# Tuning a minibinder against an anti-sigma factor antagonist, swap by swap

The target, an anti-sigma factor antagonist from a Gammaproteobacteria bacterium: MNVSTEVNNTITVARLDGRLDAAAVRNYRDELKKTTEGLDKWMILNMENVDFIDSSGLGLIVSLVRNARENNADVAISNLSAQAQTLFELTRMTRIFSIYADENSALESLS

The starting binder, 68 residues long: SDDAIIRLLINIISILHILIDFLEDLAEDDDDEESRDDIRLFKPLKRGYKSLLRIAIRRRRRRRRRRR

Predicted complex (target, then binder):
Amino acid sequence: MNVSTEVNNTITVARLDGRLDAAAVRNYRDELKKTTEGLDKWMILNMENVDFIDSSGLGLIVSLVRNARENNADVAISNLSAQAQTLFELTRMTRIFSIYADENSALESLS
Amino acid sequence: SDDAIIRLLINIISILHILIDFLEDLAEDDDDEESRDDIRLFKPLKRGYKSLLRIAIRRRRRRRRRRR
């Protein structure tokens, strides 16, 4: 799994590529947690290229949201695959997290 | 398949466990009524998926006994 980040008009965009599993958590947890500590207000997790997600990966997302909110910021999710969208709906995560169809919609809404 | 359904249910239950823990922390630390409302929804949902998991395991066990 690879992660790229950029700042777009005070919003940090992290683009995830690959499997969001226990290995991704081991490799990227510290980097992404540090990123949440430096946010102005919003981070967008773009998941367009995430083709697999399990409970370890969702645990990472929850920890990033928790850490962002402790720093008076927040995390939104964009570009869920059809499979990930179904998982989010079955677990009612859509009640808890800000979810957008795509990155541009998230940027427009959060700006 | 029976195995795929069982794996999916295990994953869903694990996710709901993580979400409930997260919401319990928010409700306690921030006195957040919305988090308490969500907990009241998610705990029965988790119990429902646990019941479905038990049914799926029993169905797989019965099908394995009947194979030809």
């Amino acid at each position: 799994m690879n992660v790229s980040t950029e700042v777009n008009n005070t919003i940090t965009v992290a683009r995830l590529d690959g499997r969001l599993d226990a290995a991704a958590v081991r490799n990227y947890r510290d980097e992404l947690k540090k990123t949440t500590e430096g946010l102005d207000k919003w981070m967008i997790l773009n998941m367009e290229n995430v083709d697999f997600i399990d409970s370890s990966g969702l645990g990472l997302i929850v920890s990033l949201v928790r850490n962002a909110r402790e720093n008076n910021a927040d995390v939104a999710i964009s570009n869920l695959s059809a499979q990930a969208q179904t998982l989010f709906e079955l677990t009612r995560m859509t009640r808890i997290f800000s979810i957008y169809a795509d990155e541009n919609s998230a940027l427009e809404s959060l700006s | 398949s029976d195995d795929a359904i069982i794996r999916l249910l295990i994953n869903i239950i694990s996710i709901l466990h993580i979400l409930i823990d997260f919401l319990e922390d928010l409700a306690e630390d921030d006195d957040d009524e919305e988090s308490r409302d969500d907990i009241r929804l998610f705990k029965p949902l988790k119990r429902g998926y646990k019941s479905l998991l038990r049914i799926a395991i029993r169905r797989r066990r019965r099908r394995r006994r009947r194979r030809r």

The site is a largely hydrophobic patch formed by target L58, V62, L87, L90, T91, M93, I96 and F97. Around it lie the polar D54 and S55 and the positively charged R66, R92 and R95. The binder lays helix 1 across the patch, while helix 2 meets the stretch from target L90 to I96.

All structures and outcomes here are computed predictions, unconfirmed by experiment. Each step alters the best design so far, called the reference, and is compared with it. Residues discussed with numbers below 50 are the binder's, and the rest are the target's.

## 1. Positions 15 and 49

If I introduce I15R+Y49F, does predicted binding go down? Yes, it drops sharply, and the variant cannot be placed reliably on the target.

In helix 1, I15 nestles among target S55, L58, L87, T91 and M93, a greasy setting where a charge is probably costly. In helix 2, phenylalanine lacks the hydroxyl available to Y49 for its hydrogen bond to the L90 backbone. Either swap could be responsible, and neither is kept.

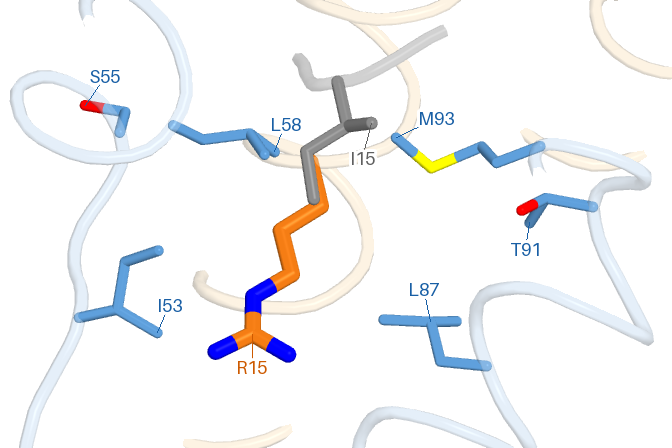
I15R near target L58, L87, T91 and M93, with the old side chain gray, the new one orange and target residues blue. Each close-up shows one of several predicted models, with close polar atoms joined by dashes; a bond that most other predictions lack is treated as absent in the text.

## 2. Positions 32 and 41

Is D32T+L41K something I'd regret ordering? No, it improves predicted binding and becomes the reference.

Loop position 32 makes no lasting target contact with either residue. In helix 2, L41 rests against target R95, whereas K41 puts a like charge near it, which hardly explains a gain. New packing elsewhere, of I18 on L58 and L45 on R92, may be what helps.

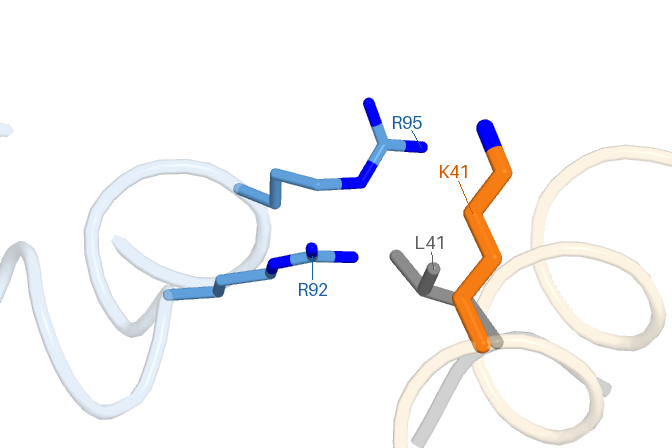
L41K beside target R92 and R95.

## 3. Positions 15, 22, 23 and 42

Does modelled binding survive I15F+F22A+L23Q+F42Y intact? No, it weakens greatly, with no trustworthy bound arrangement, so the reference stays.

F22, L23 and F42 all touch target I96, and F22 also covers V62 and R66. Alanine removes a ring, glutamine and tyrosine add polarity, and F15 adds bulk at the centre. The hydrophobic face probably fits less well, but no single swap can be blamed.

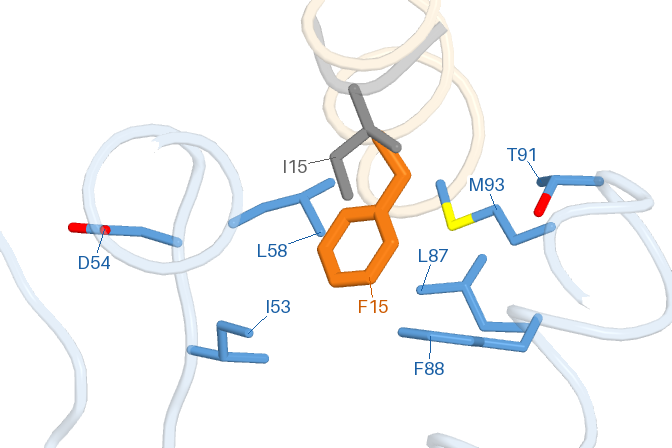
I15F among target L58, L87, T91 and M93.

## 4. Positions 18 and 37

How would you characterise the effect of I18M+D37S? Very unfavourable: predicted binding suffers badly, and both swaps are dropped.

I18 in helix 1 contacts target S55, L58 and G59, while M18 keeps only G59. N11 also loses its hold on I53 and D54, and L19 leaves L58. Since D37 only grazes R95, the likelier cause is a long methionine unsettling a spot suited to a compact, branched residue.

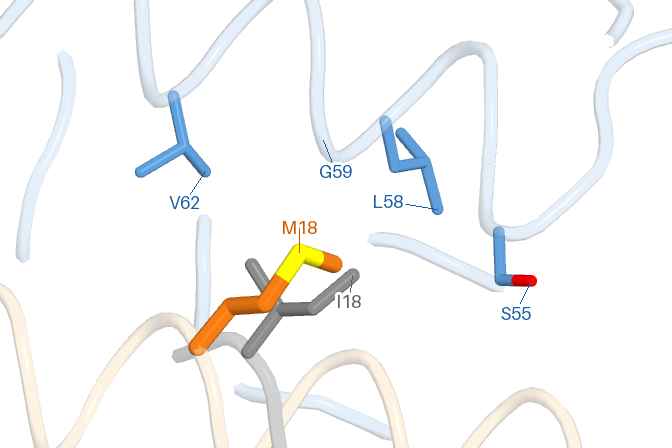
I18M near target S55, L58, G59 and V62.

## 5. Positions 11, 22, 42 and 49

Does N11T+F22H+F42L+Y49F represent an improvement in predicted binding? No, a large regression with no dependable placement, and it is discarded.

N11 in helix 1 hydrogen-bonds to the backbone of target I53 and S55, which a shorter threonine may not reach. H22 and L42 offer less hydrophobic surface around I96, and F49 lacks its hydroxyl. These possible costs cannot be separated.

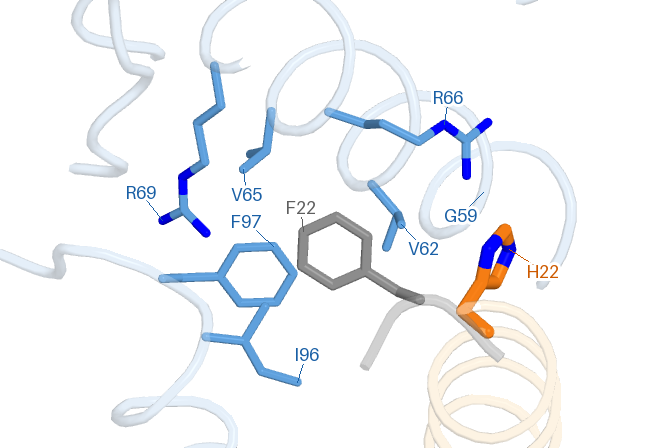
F22H near target V62, R66 and I96.

## 6. Positions 19 and 22

If I introduce L19F+F22Y, does modelled binding go down? Yes, steeply, so the reference stands.

Y22 retains the contacts of F22 with target V62, R66 and I96. In the middle of helix 1, however, F19 keeps M93 and I96 but gives up leucine's contacts with L58 and F97. N11, I12 and I15 lose contacts too, suggesting that the larger ring at 19 disturbs how the helix sits.

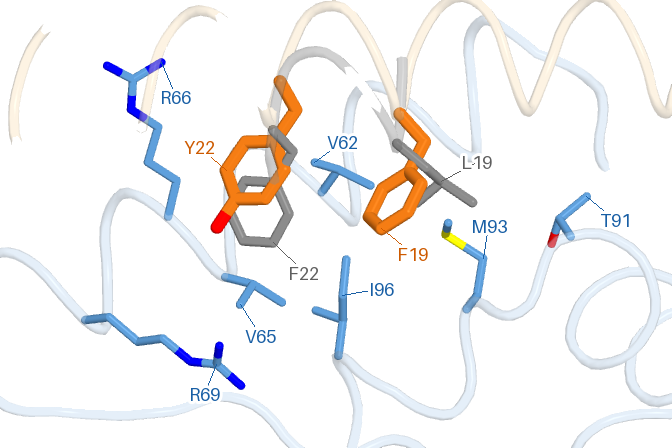
L19F+F22Y with target V62, R66, M93 and I96.

## 7. Positions 21 and 25

Would I regret ordering D21W+D25I? Not really; predicted binding is about the same, though the pair is not adopted.

D21 has no steady partner, and W21 only brushes target V62 and R66. I25 trades the salt bridge from D25 to R66 for packing against that arginine. This edge of helix 1 seems tolerant, perhaps because arginine offers an aliphatic stem as well as a charge.

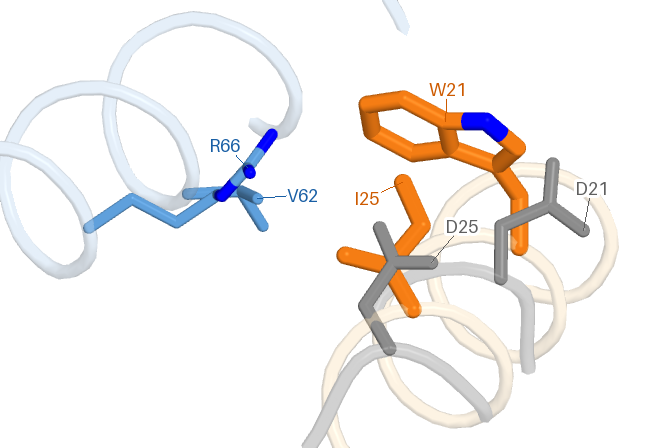
D21W+D25I beside target V62 and R66.

## 8. Positions 19 and 26

Does predicted binding come through L19I+L26F intact? No, it weakens severely, and neither swap carries forward.

Farther along helix 1, F26 reaches target R66 and R69, where L26 has no steady contact. But I19, like F19 before it, loses L58 and F97, while N11, I15 and I18 also shed contacts. Isoleucine is the same size as leucine but branches nearer the backbone, so shape probably matters here.

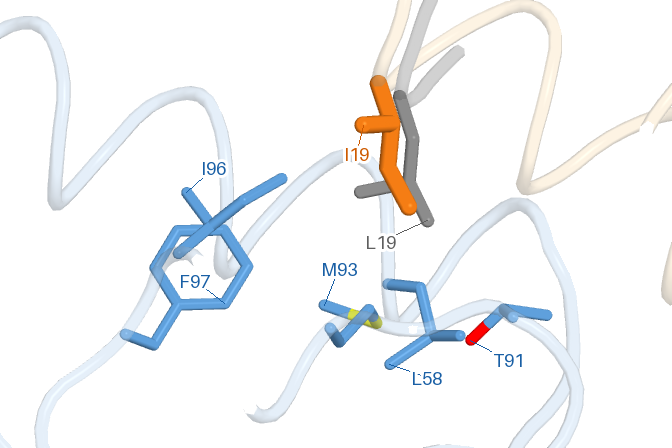
L19I among target L58, M93, I96 and F97.

## 9. Positions 11 and 41

What effect does N11R+K41E have? A favourable one: predicted binding improves, making this the reference.

R11 gives up asparagine's backbone hydrogen bonds and lies against target F52 and D54. E41 replaces a like-charge encounter with salt bridges to R92 and R95. The charge reversal is the more natural explanation, although the swaps are not tested apart.

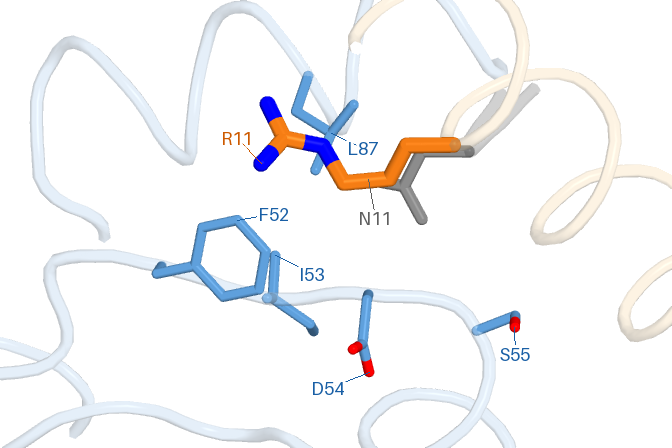
N11R near target F52, I53, D54 and S55.

## 10. Positions 11 and 18

Is R11N+I18V an improvement in modelled binding? Yes, and it takes over as the reference.

The restored N11 leaves target F52, stays against D54 and recovers its hydrogen bond to the I53 backbone. V18 touches both S55 and L58, where I18 in the outgoing reference touches only L58. The smaller branched residue may let the helix settle closer, but either swap could supply the gain.

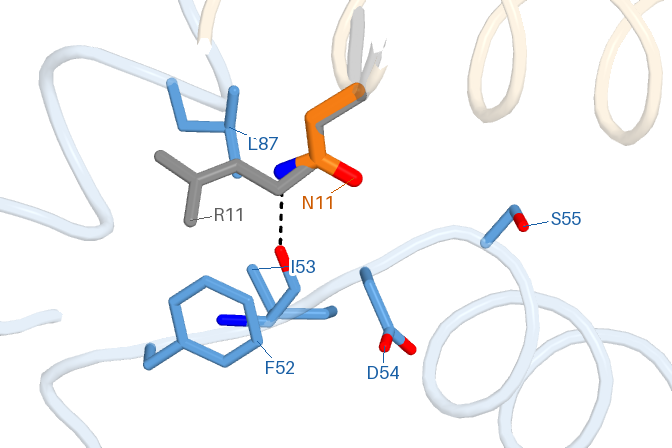
R11N near target F52, I53 and D54.

## 11. Positions 37 and 42

If I introduce D37E+F42Q, does predicted binding fall? Yes, heavily; no convincing complex emerges, and the pair is set aside.

D37 has no steady target contact, while F42 lies against target R92 and I96. The probable cost is replacing that ring with a polar amide, leaving helix 2 with less hydrophobic grip.

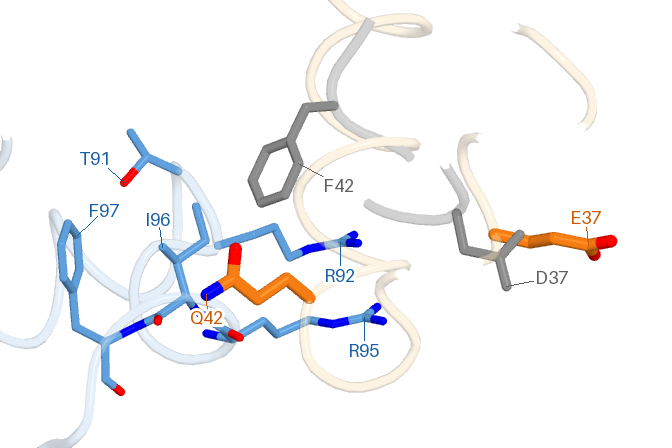
D37E+F42Q laid onto the earlier design's pose, near target R92, R95 and I96.

## 12. Positions 12 and 29

Is I12P+D29G an order I'd regret? Probably; predicted binding gets far worse, with no reliable docking, so the reference remains.

I12 packs against target L90 and T91, while D29 has no lasting partner. Proline breaks a helix's backbone hydrogen bonding and glycine adds flexibility, so the damage may be to helix 1 itself.

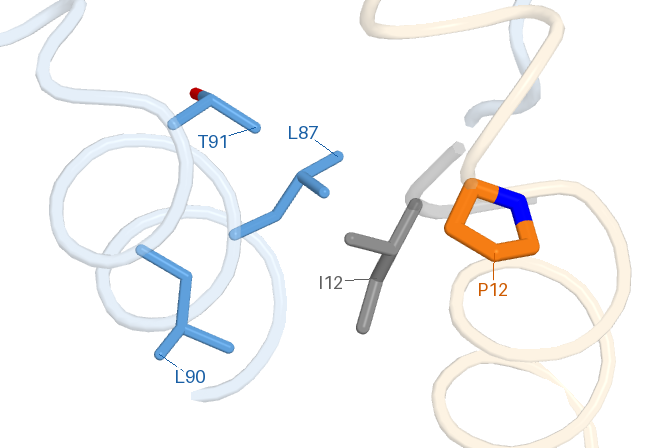
I12P beside target L87, L90 and T91.

## 13. Positions 22, 25, 37 and 44

Does modelled binding survive F22W+D25E+D37E+P44G? Yes, and it improves, giving a new reference.

F22 touches target V62 and R66. The larger W22 keeps V62 and reaches V65, I96 and F97, though L19 lets go of F97. E25 preserves the salt bridge to R66, and positions 37 and 44 in helix 2 have no steady contact before or after. Fuller hydrophobic coverage is a plausible cause, but removing a helical proline could also contribute.

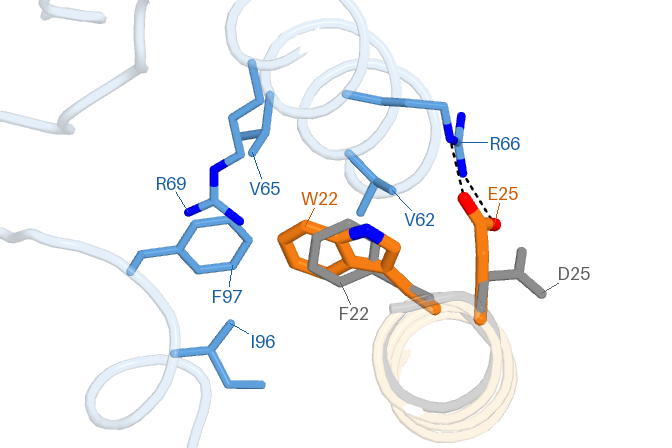
F22W+D25E near target V62, V65, R66, I96 and F97.

## 14. Positions 11, 14, 25 and 42

How does N11R+S14Q+E25K+F42I affect predicted binding? Very unfavourably, and all four swaps are dropped.

R11 loses the hydrogen bond to target I53 and the packing on D54, and Q14 loses serine's faint touch on S55. K25 cannot form a salt bridge with R66, and I42 keeps R92 but misses I96. I12 and L19 lose packing as well. Arginine at 11 is part of the gain in step 9, so it is hard to blame alone.

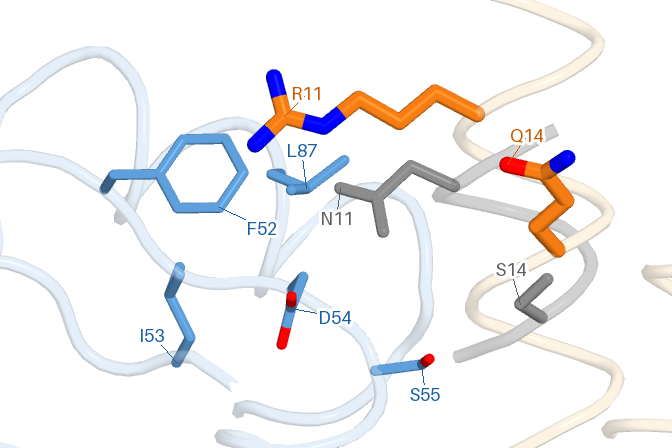
N11R+S14Q near target I53, D54, S55 and L87.

## 15. Positions 12 and 38

Does I12S+D38E improve on the reference? No; predicted binding is much the same, and the reference is retained.

S12 only skims target L87 and T91, giving up isoleucine's packing on L90 and T91, but binder L8 now meets L90 and may compensate. In helix 2, E38 loses aspartate's salt bridge to R95. Neither original contact seems essential, which supports helix disruption as the problem in step 12.

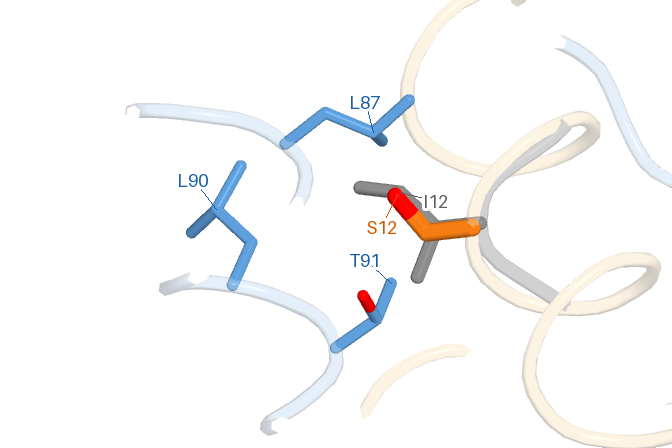
I12S beside target L87, L90 and T91.

## 16. Positions 16 and 18

If I introduce L16Q+V18N, does predicted binding go down? Yes, by a wide margin, so neither is kept.

Q16 still packs against target T91 and adds a hydrogen bond to its backbone. N18, however, loses valine's contact with L58. N11 shifts from I53 and D54 to S55, and W22 picks up R66 and R69. A polar residue facing L58 may displace the helix, at a cost the new bond does not repay.

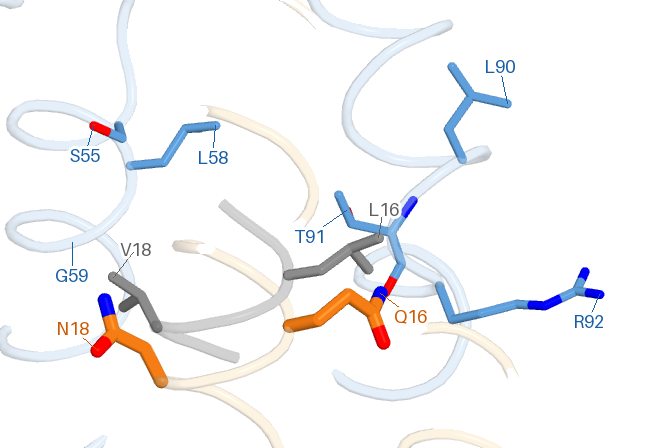
L16Q+V18N near target S55, L58 and T91.

## 17. Positions 15 and 18

Would I regret ordering I15F+V18I? Probably; modelled binding is much worse, and the reference holds.

F15 keeps most of isoleucine's partners, gaining target I53 and losing T91, while I18 adds S55 to its contact with L58. Yet N11 loses I53 and D54, and L19 loses L58. Since earlier references accommodate I18, the bulky ring at 15 is the stronger suspect.

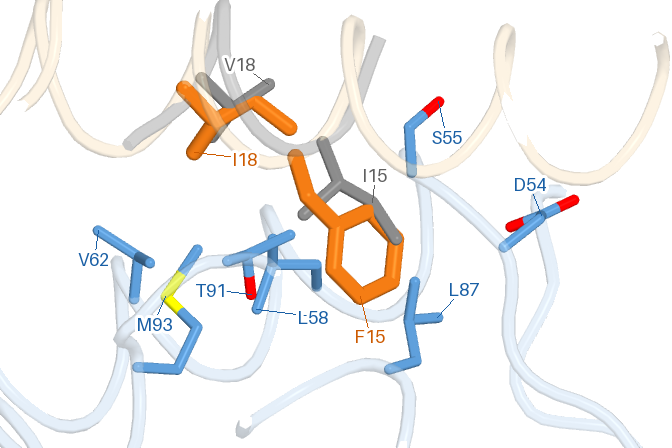
I15F+V18I among target D54, S55, L58, L87 and M93.

## The resulting design

The best design comes from step 13 and differs from the start by I18V+F22W+D25E+D32T+D37E+L41E+P44G. It is predicted to bind far better, with a confidently modelled interface.

Its sequence: SDDAIIRLLINIISILHVLIDWLEELAEDDDTEESREDIREFKGLKRGYKSLLRIAIRRRRRRRRRRR

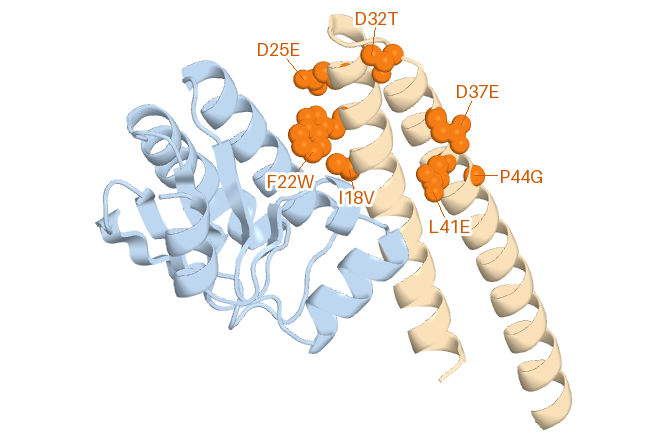
The whole final complex, with the target pale blue, the binder pale orange and side chains that differ from the start as orange spheres.

## What this target wants

The predictions favour a closely fitted hydrophobic face on helix 1: isoleucine at 15 among target L58, L87, T91 and M93, a small branched residue at 18 against L58, and leucine at 19 bridging L58, M93 and I96. Tryptophan at 22 extends this face to V62, V65 and F97, while asparagine at 11 ties it to the I53 backbone.

On helix 2, they favour phenylalanine at 42 against target R92 and I96, and tyrosine at 49 bonded to the L90 backbone. Acidic residues at 25, 38 and 41 complement R66 and R95, although those at 25 and 38 appear replaceable, as does isoleucine at 12.

They disfavour bulk or charge at 15, long or polar residues at 18, reshaping 19, replacing F42, and proline in helix 1. Because every swap comes with others, these preferences are inferences. Their common thread is that a new contact seldom pays when the central residues lose their seating.